Researcher: The target is a SpoIIAA-like protein from Hymenobacteraceae, and the site spans helices, a strand and the adjoining loop.

Target sequence: MESKLELQPVFQNEYIKVSEDRVQRLIYVEWLQHPDSQALRDGFRRLADIVLESKSKYWLSDAKAIHYLEFADQNWLLNEMAPVLKQSQLVKFARLTTQEGMLMMDAARLYEMVGKLTALGITTQLEMFTSKEAALEWLLS

Starting nanobody, numbered sequentially rather than by an antibody scheme: DVQLVESGGGLVQPGGSLRLSCAASESTLSRGNMAWYRQGPGEQRELVAVIFSDDDTWYADSVKGRFTISRDNAKNMVYLLMSNLRPEDTAVYYCNRIMRLPWGQGTQVTVSS

Predicted complex (target, then binder):
Amino acid sequence: MESKLELQPVFQNEYIKVSEDRVQRLIYVEWLQHPDSQALRDGFRRLADIVLESKSKYWLSDAKAIHYLEFADQNWLLNEMAPVLKQSQLVKFARLTTQEGMLMMDAARLYEMVGKLTALGITTQLEMFTSKEAALEWLLS
Amino acid sequence: DVQLVESGGGLVQPGGSLRLSCAASESTLSRGNMAWYRQGPGEQRELVAVIFSDDDTWYADSVKGRFTISRDNAKNMVYLLMSNLRPEDTAVYYCNRIMRLPWGQGTQVTVSS
């Protein structure tokens, strides 16, 4: 049985659409196209404000439109979002990716990133999925 | 943290079959993206098979048609059924979640004439 969200719009620009289910305490972020560095960083600064203000427990990120990110942007995201996650009430973060995107990931690098977040005291669980239904089932379990 | 335990390896003749098992300590693991890797003597670890969260699968060319990845969500298990085994399939086999390392101990598969 597919989970159903009651989403209300929060923010949209040409790169991201953000919705919230206040009962489930979930933010749903849809990346509408692949961002350049500026759009990526501006988008995440806005998302940081939203997640802190909403006090969400769950973040579903549809990132199927995002391709490989440059190393500088990956490092920027880690440094920028780590204090945000630490201050937030997020328990679980789920990222939707394509099968191709999943196959191209470096598991050792992803493990290193999770290790760094853990060392900073961040307890948010991070998982990746290719199915929205599987992601929602995990988030709400 | 979440632990993954591989089992089911052994010594088998060429053409034989084995089923490897991957037990996870957390029930939601079996619904995510799970993969089998292998590492032969003196070789780099290579990706062998993936079962995606939408239940679609991917196989390396070297094993396509011979290996089948599957899962049993009720038992929190992922399996690798290996058929028509060849000496070049000799390796330590590891299961893993893409997001979570370290590697487990693995399970040894030896295919000898």

Modeller: All structures and outcomes here are computed predictions, with no lab measurement behind them.

Researcher: Does Arg97→Glu + Leu101→Ser, in the binder's CDR3, help or hurt?

Modeller: It is predicted to hurt, leaving no reliable pose. Arg97 formed a salt bridge with target Glu127, and Leu101 lay against target Tyr111. Charge repulsion and lost hydrophobic contact could both contribute.

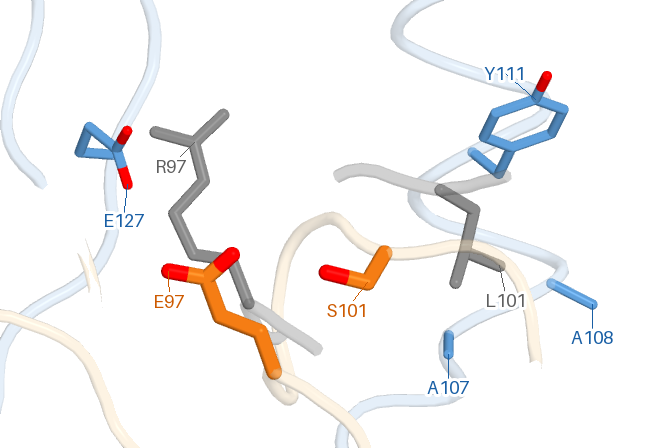
Arg97→Glu + Leu101→Ser near target Tyr111 and Glu127, with old side chains gray, new ones orange and target residues blue. These views use one predicted model apiece and draw its polar contacts as dashes; the text counts only contacts that most of the models share.

Researcher: How does Arg31→Phe + Ser53→Gly, in CDR1 and CDR2, alter recognition?

Modeller: Predicted recognition is about unchanged, so the baseline stays. Arg31's salt bridge to target Glu137 disappears, as do Ser53's hydrogen bonds to target Thr130 and Ser131. New contacts elsewhere may compensate.

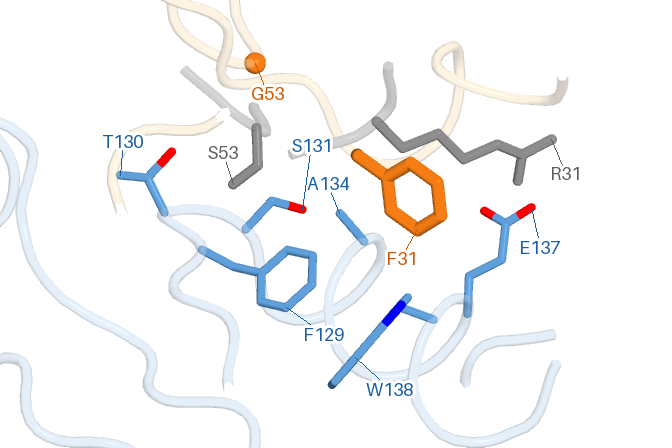
Arg31→Phe + Ser53→Gly near target Thr130, Ser131 and Glu137.

Researcher: Would ordering Phe52→Trp give me a better binder?

Modeller: No, a worse one is expected. In CDR2, Phe52 nestled against target Gln99, Met102, Leu103 and Thr130. The variant cannot be placed confidently, perhaps because the larger ring fits poorly in this design.

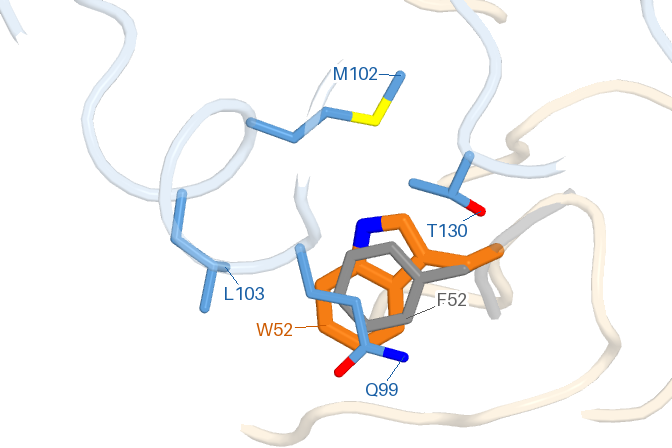
Phe52→Trp beside target Gln99, Met102, Leu103 and Thr130.

Researcher: Is binding impaired by Phe52→Tyr + Arg97→Ala?

Modeller: Yes, predicted binding is impaired, and the pose is uncertain. Tyrosine brings a hydroxyl to a largely hydrophobic patch, while alanine cannot pair with target Glu127. Either might be responsible.

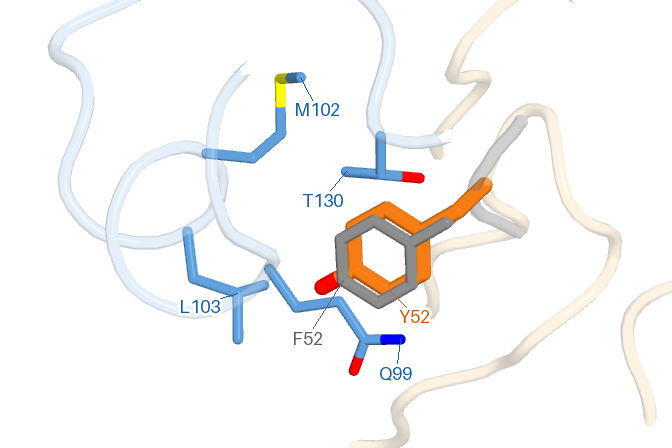
Phe52→Tyr, overlaid on the earlier pose, near target Met102 and Leu103.

Researcher: Does Met99→Leu + Leu101→Pro in CDR3 help or hurt?

Modeller: Neither, in the prediction, so it is not kept. Met99 touched target Leu126, Glu127 and Met128, and Leu101 touched target Tyr111. Neither replacement holds a steady contact, so the contacts don't explain the tie.

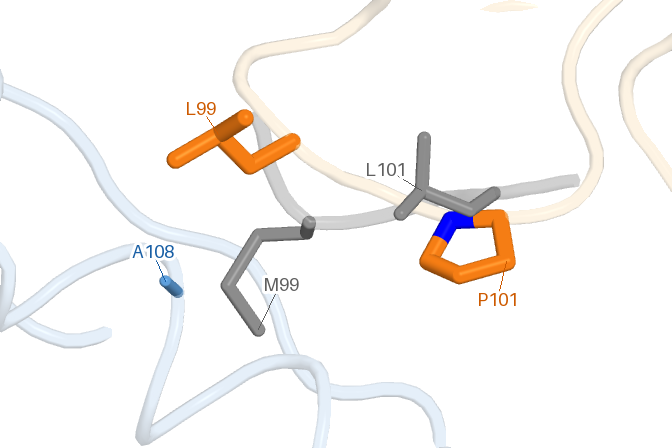
Met99→Leu + Leu101→Pro near target Ala108, with the old binder overlaid on the new pose.

Researcher: What does Asn33→Phe + Ile98→Pro do to recognition?

Modeller: Modelled recognition worsens, with no dependable pose. Asn33 in CDR1 hydrogen-bonded to the target's Met128 backbone, and Ile98 in CDR3 rested on target Met102 and Met105. Phenylalanine cannot make that bond, and proline may distort the loop.

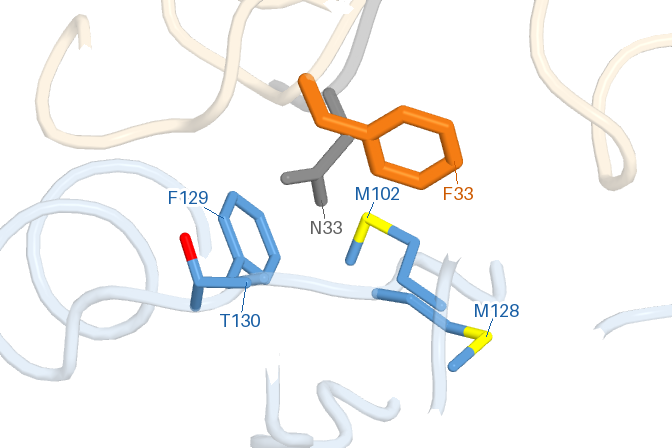
Asn33→Phe near target Met102, Met128 and Thr130.

Researcher: Would Leu101→Phe be a better binder to order?

Modeller: No, an equivalent one is predicted, so leucine stays. Both side chains lean on target Tyr111, suggesting that an aromatic ring adds little.

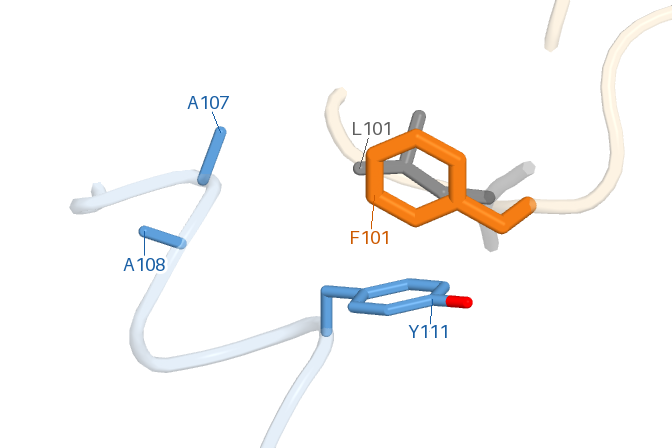
Leu101→Phe beside target Ala107, Ala108 and Tyr111.

Researcher: Does Ile98→Leu impair binding?

Modeller: Yes, it is expected to. Isoleucine contacted target Met102 and Met105, while leucine yields no trustworthy pose. Both are hydrophobic, so the position of the branch probably matters.

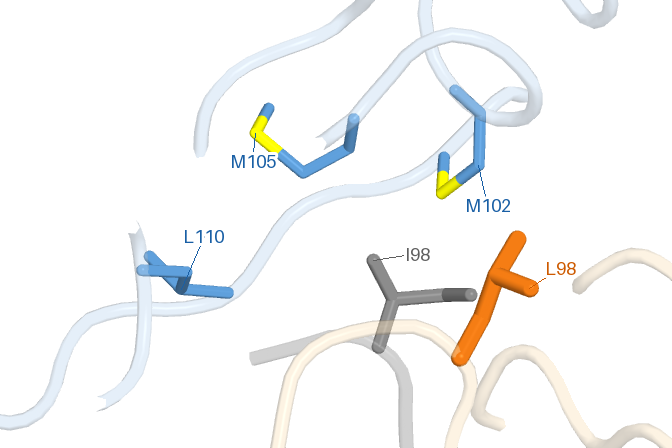
Ile98→Leu near target Met102, Met105 and Leu110.

Researcher: Does Gly32→Tyr + Phe52→Trp help or hurt?

Modeller: It helps greatly in the prediction and becomes the baseline. The pose shifts, and Tyr32 in CDR1 sits against target Phe129, which glycine only grazed. Trp52 keeps phenylalanine's partners and hydrogen-bonds to target Gln99. Since tryptophan alone hurt, Tyr32 probably drives the gain by filling empty space.

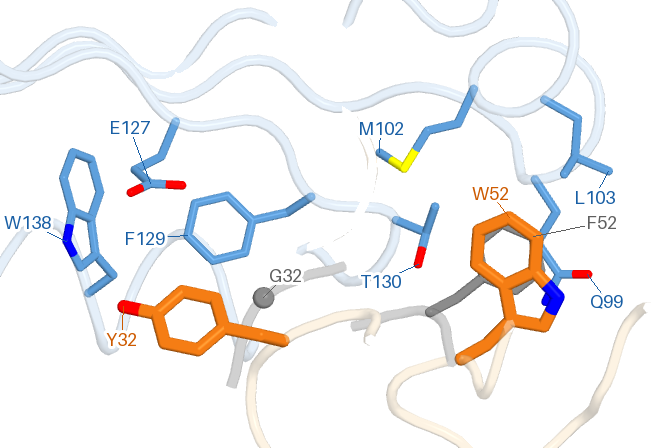
Gly32→Tyr + Phe52→Trp near target Gln99, Met102 and Phe129.

Researcher: How does Asn33→Asp alter recognition?

Modeller: Predicted recognition improves, and the mutation joins the baseline. Asparagine was hydrogen-bonded to target Thr130. Aspartate bonds to both its side chain and its backbone, plausibly because a carboxylate accepts from both donors. Binder Tyr32 also reaches target Ala134.

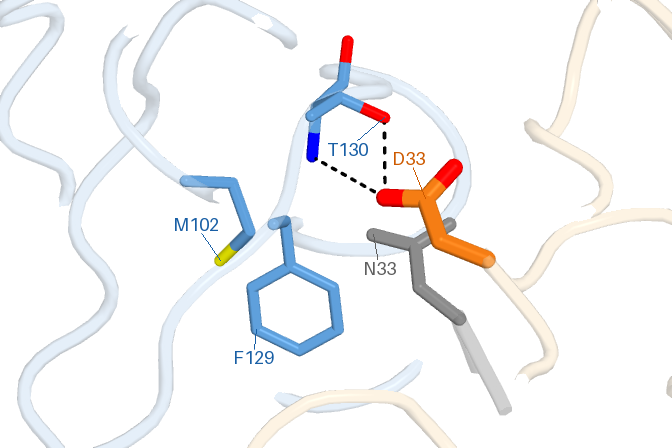
Asn33→Asp beside target Met102, Phe129 and Thr130.

Researcher: Would ordering Ser53→Arg improve on what I have now?

Modeller: No, it is modelled as a worse binder. Serine only brushed the target loop, whereas arginine forms salt bridges with target Glu133 and Glu137. But binder Asp33 loses its bond to the target's Thr130 backbone, and binder Tyr32 leaves target Ala134, which may outweigh the new bridges.

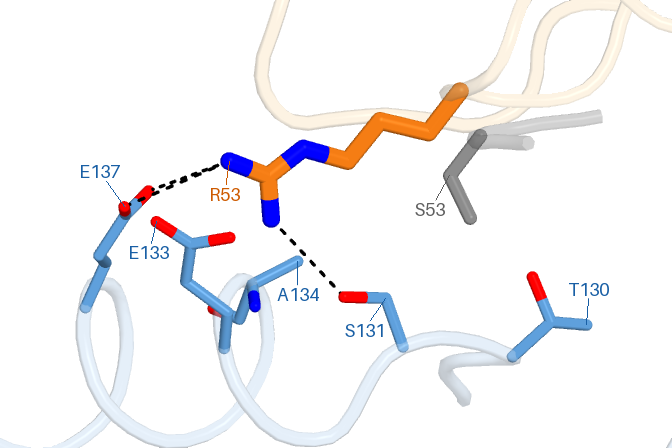
Ser53→Arg near target Ser131, Glu133 and Glu137.

Researcher: Is binding impaired by Trp52→Phe + Met99→Leu?

Modeller: Not at all; predicted binding is greatly enhanced, making this the baseline. Met99 lay against target Met102, Met105, Ala107 and Leu110. Leucine settles among target Leu110, Tyr111, Val114 and Met128, a hydrophobic pocket that seems to suit its shape. Phe52 keeps tryptophan's packing without its hydrogen bond, and the binder's framework joins in, with Tyr37 on target Tyr111 and Gln44 on target Ala108. Neither mutation can be credited alone.

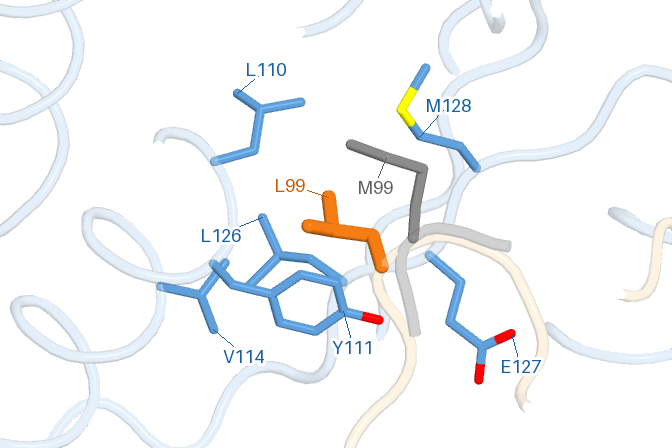
Met99→Leu near target Leu110, Tyr111, Val114 and Met128, with the old binder overlaid on the new pose.

Researcher: Does Arg97→Asp + Leu101→Tyr help or hurt?

Modeller: It is predicted to hurt badly. Asp97 puts a negative charge beside target Glu127, probably turning attraction into repulsion. Tyr101 bonds through its backbone to target Tyr111 but loses leucine's packing against that residue and Val114.

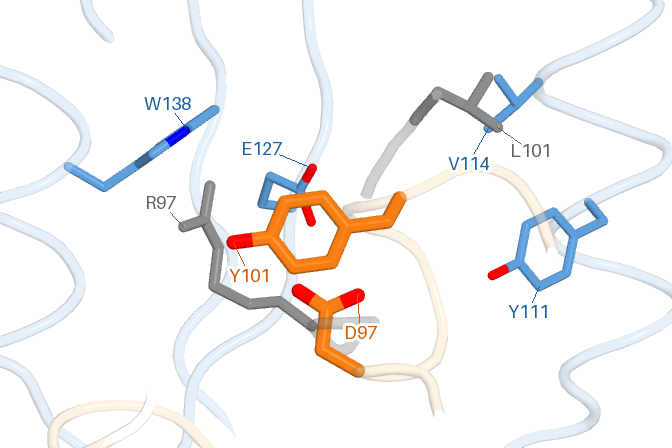
Arg97→Asp + Leu101→Tyr near target Tyr111, Val114 and Glu127.

Researcher: How does recognition respond to Ile98→Arg + Arg100→Lys?

Modeller: It worsens sharply in the model. Ile98 lay against target Met128, their backbones hydrogen-bonded. Arg98 gives that up and bonds to target Met102, Met105 and Tyr111. Lys100 loses arginine's backbone bond to target Tyr111 and its contact with Glu127. CDR3 seems to lose part of its hold on the strand.

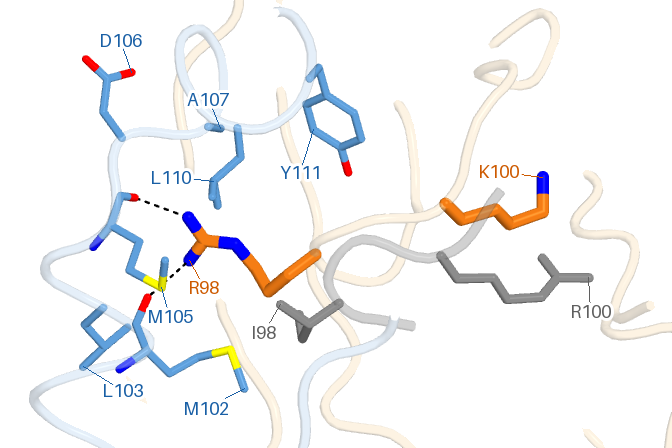
Ile98→Arg + Arg100→Lys near target Met102, Met105 and Tyr111.

Researcher: Would I get a better binder by ordering Ser53→Leu + Leu99→Ile?

Modeller: No, a far worse one is expected. Leu53, like serine, only skims the target. Ile99 touches target Met105 and Leu110 but misses Tyr111, Val114 and Met128, suggesting a poorer fit, although this round cannot separate the mutations.

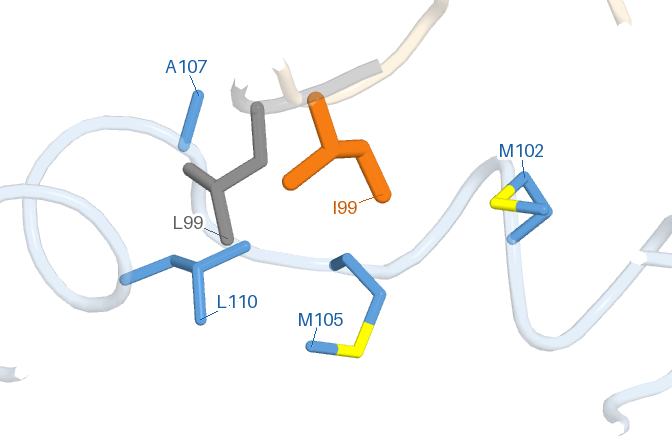
Leu99→Ile near target Met105 and Leu110, with the old binder overlaid on the new pose.

Researcher: Is binding impaired by Thr28→Ser + Arg97→Val?

Modeller: Yes, severely, according to the prediction. Thr28 in CDR1 hardly reached target Glu137, Arg97 paired with target Glu127, and neither replacement keeps a steady contact. The lost salt bridge is a plausible cause, though framework contacts also disappear.

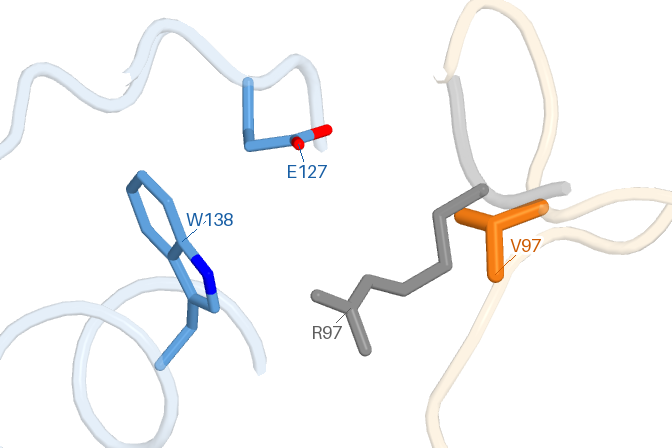
Arg97→Val near target Glu127 and Trp138.

Researcher: Does Thr28→Ile + Leu99→Phe help or hurt?

Modeller: It hurts a great deal in the model. Ile28 makes no lasting contact. The pose shifts, and Phe99 lies on target Met102, Met105, Ala107 and Leu110, much as methionine did. The ring may be too bulky for leucine's pocket.

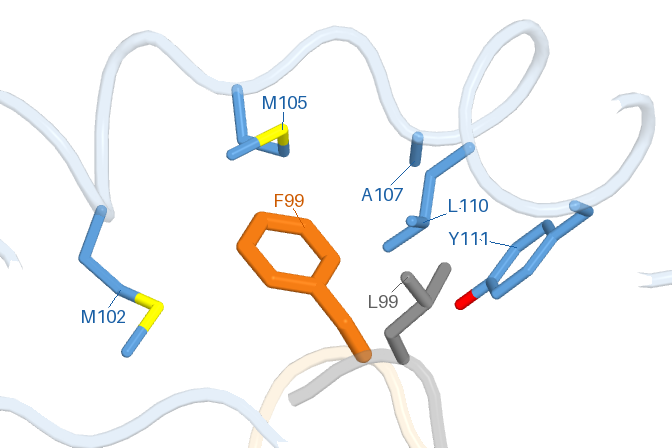
Leu99→Phe near target Met102, Met105 and Leu110, with the old binder overlaid on the new pose.

Researcher: How does Tyr32→His + Leu101→Ser change recognition?

Modeller: Predicted recognition becomes far worse. His32 keeps target Phe129 but loses Ala134, while Ser101 loses target Val114 and scarcely meets Tyr111. Binder Ile98 also parts from target Met128. Both smaller side chains may leave hydrophobic surface uncovered.

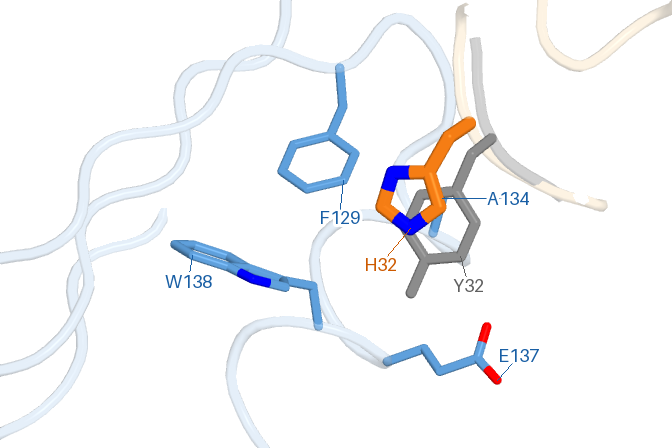
Tyr32→His near target Phe129 and Ala134.

Researcher: Which design comes out best overall?

Modeller: The one carrying Gly32→Tyr + Asn33→Asp + Met99→Leu, with position 52 back at phenylalanine. It is predicted to be far better than the start, with a confidently modelled interface.

Final sequence: DVQLVESGGGLVQPGGSLRLSCAASESTLSRYDMAWYRQGPGEQRELVAVIFSDDDTWYADSVKGRFTISRDNAKNMVYLLMSNLRPEDTAVYYCNRILRLPWGQGTQVTVSS

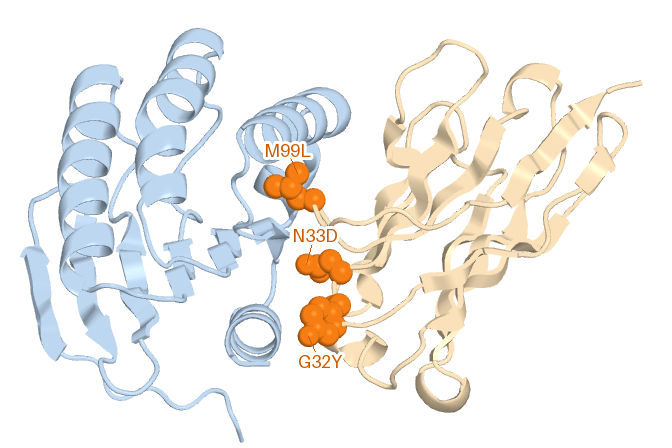
The final complex, with the target pale blue, the binder pale orange and the side chains from Gly32→Tyr + Asn33→Asp + Met99→Leu as orange spheres.

Researcher: What does this target want from a binder?

Modeller: The predictions favor closely fitting hydrophobic side chains in CDR3: Ile98 against target Met102 and Met128, Leu99 among target Leu110, Tyr111, Val114 and Met128, and Leu101 over target Tyr111 and Val114. Beside them, they favor a positive Arg97 facing target Glu127. In the other loops, they prefer aromatic Tyr32 on target Phe129 and Ala134, the hydrogen-bond acceptor Asp33 at target Thr130, and aromatic Phe52 on target Met102 and Leu103.

They argue against leucine at binder position 98 and arginine at 53, despite the latter's added salt bridges. Removing Arg97, putting isoleucine or phenylalanine at 99, and shrinking 101 to serine also look unfavorable, although that evidence comes only from paired mutations.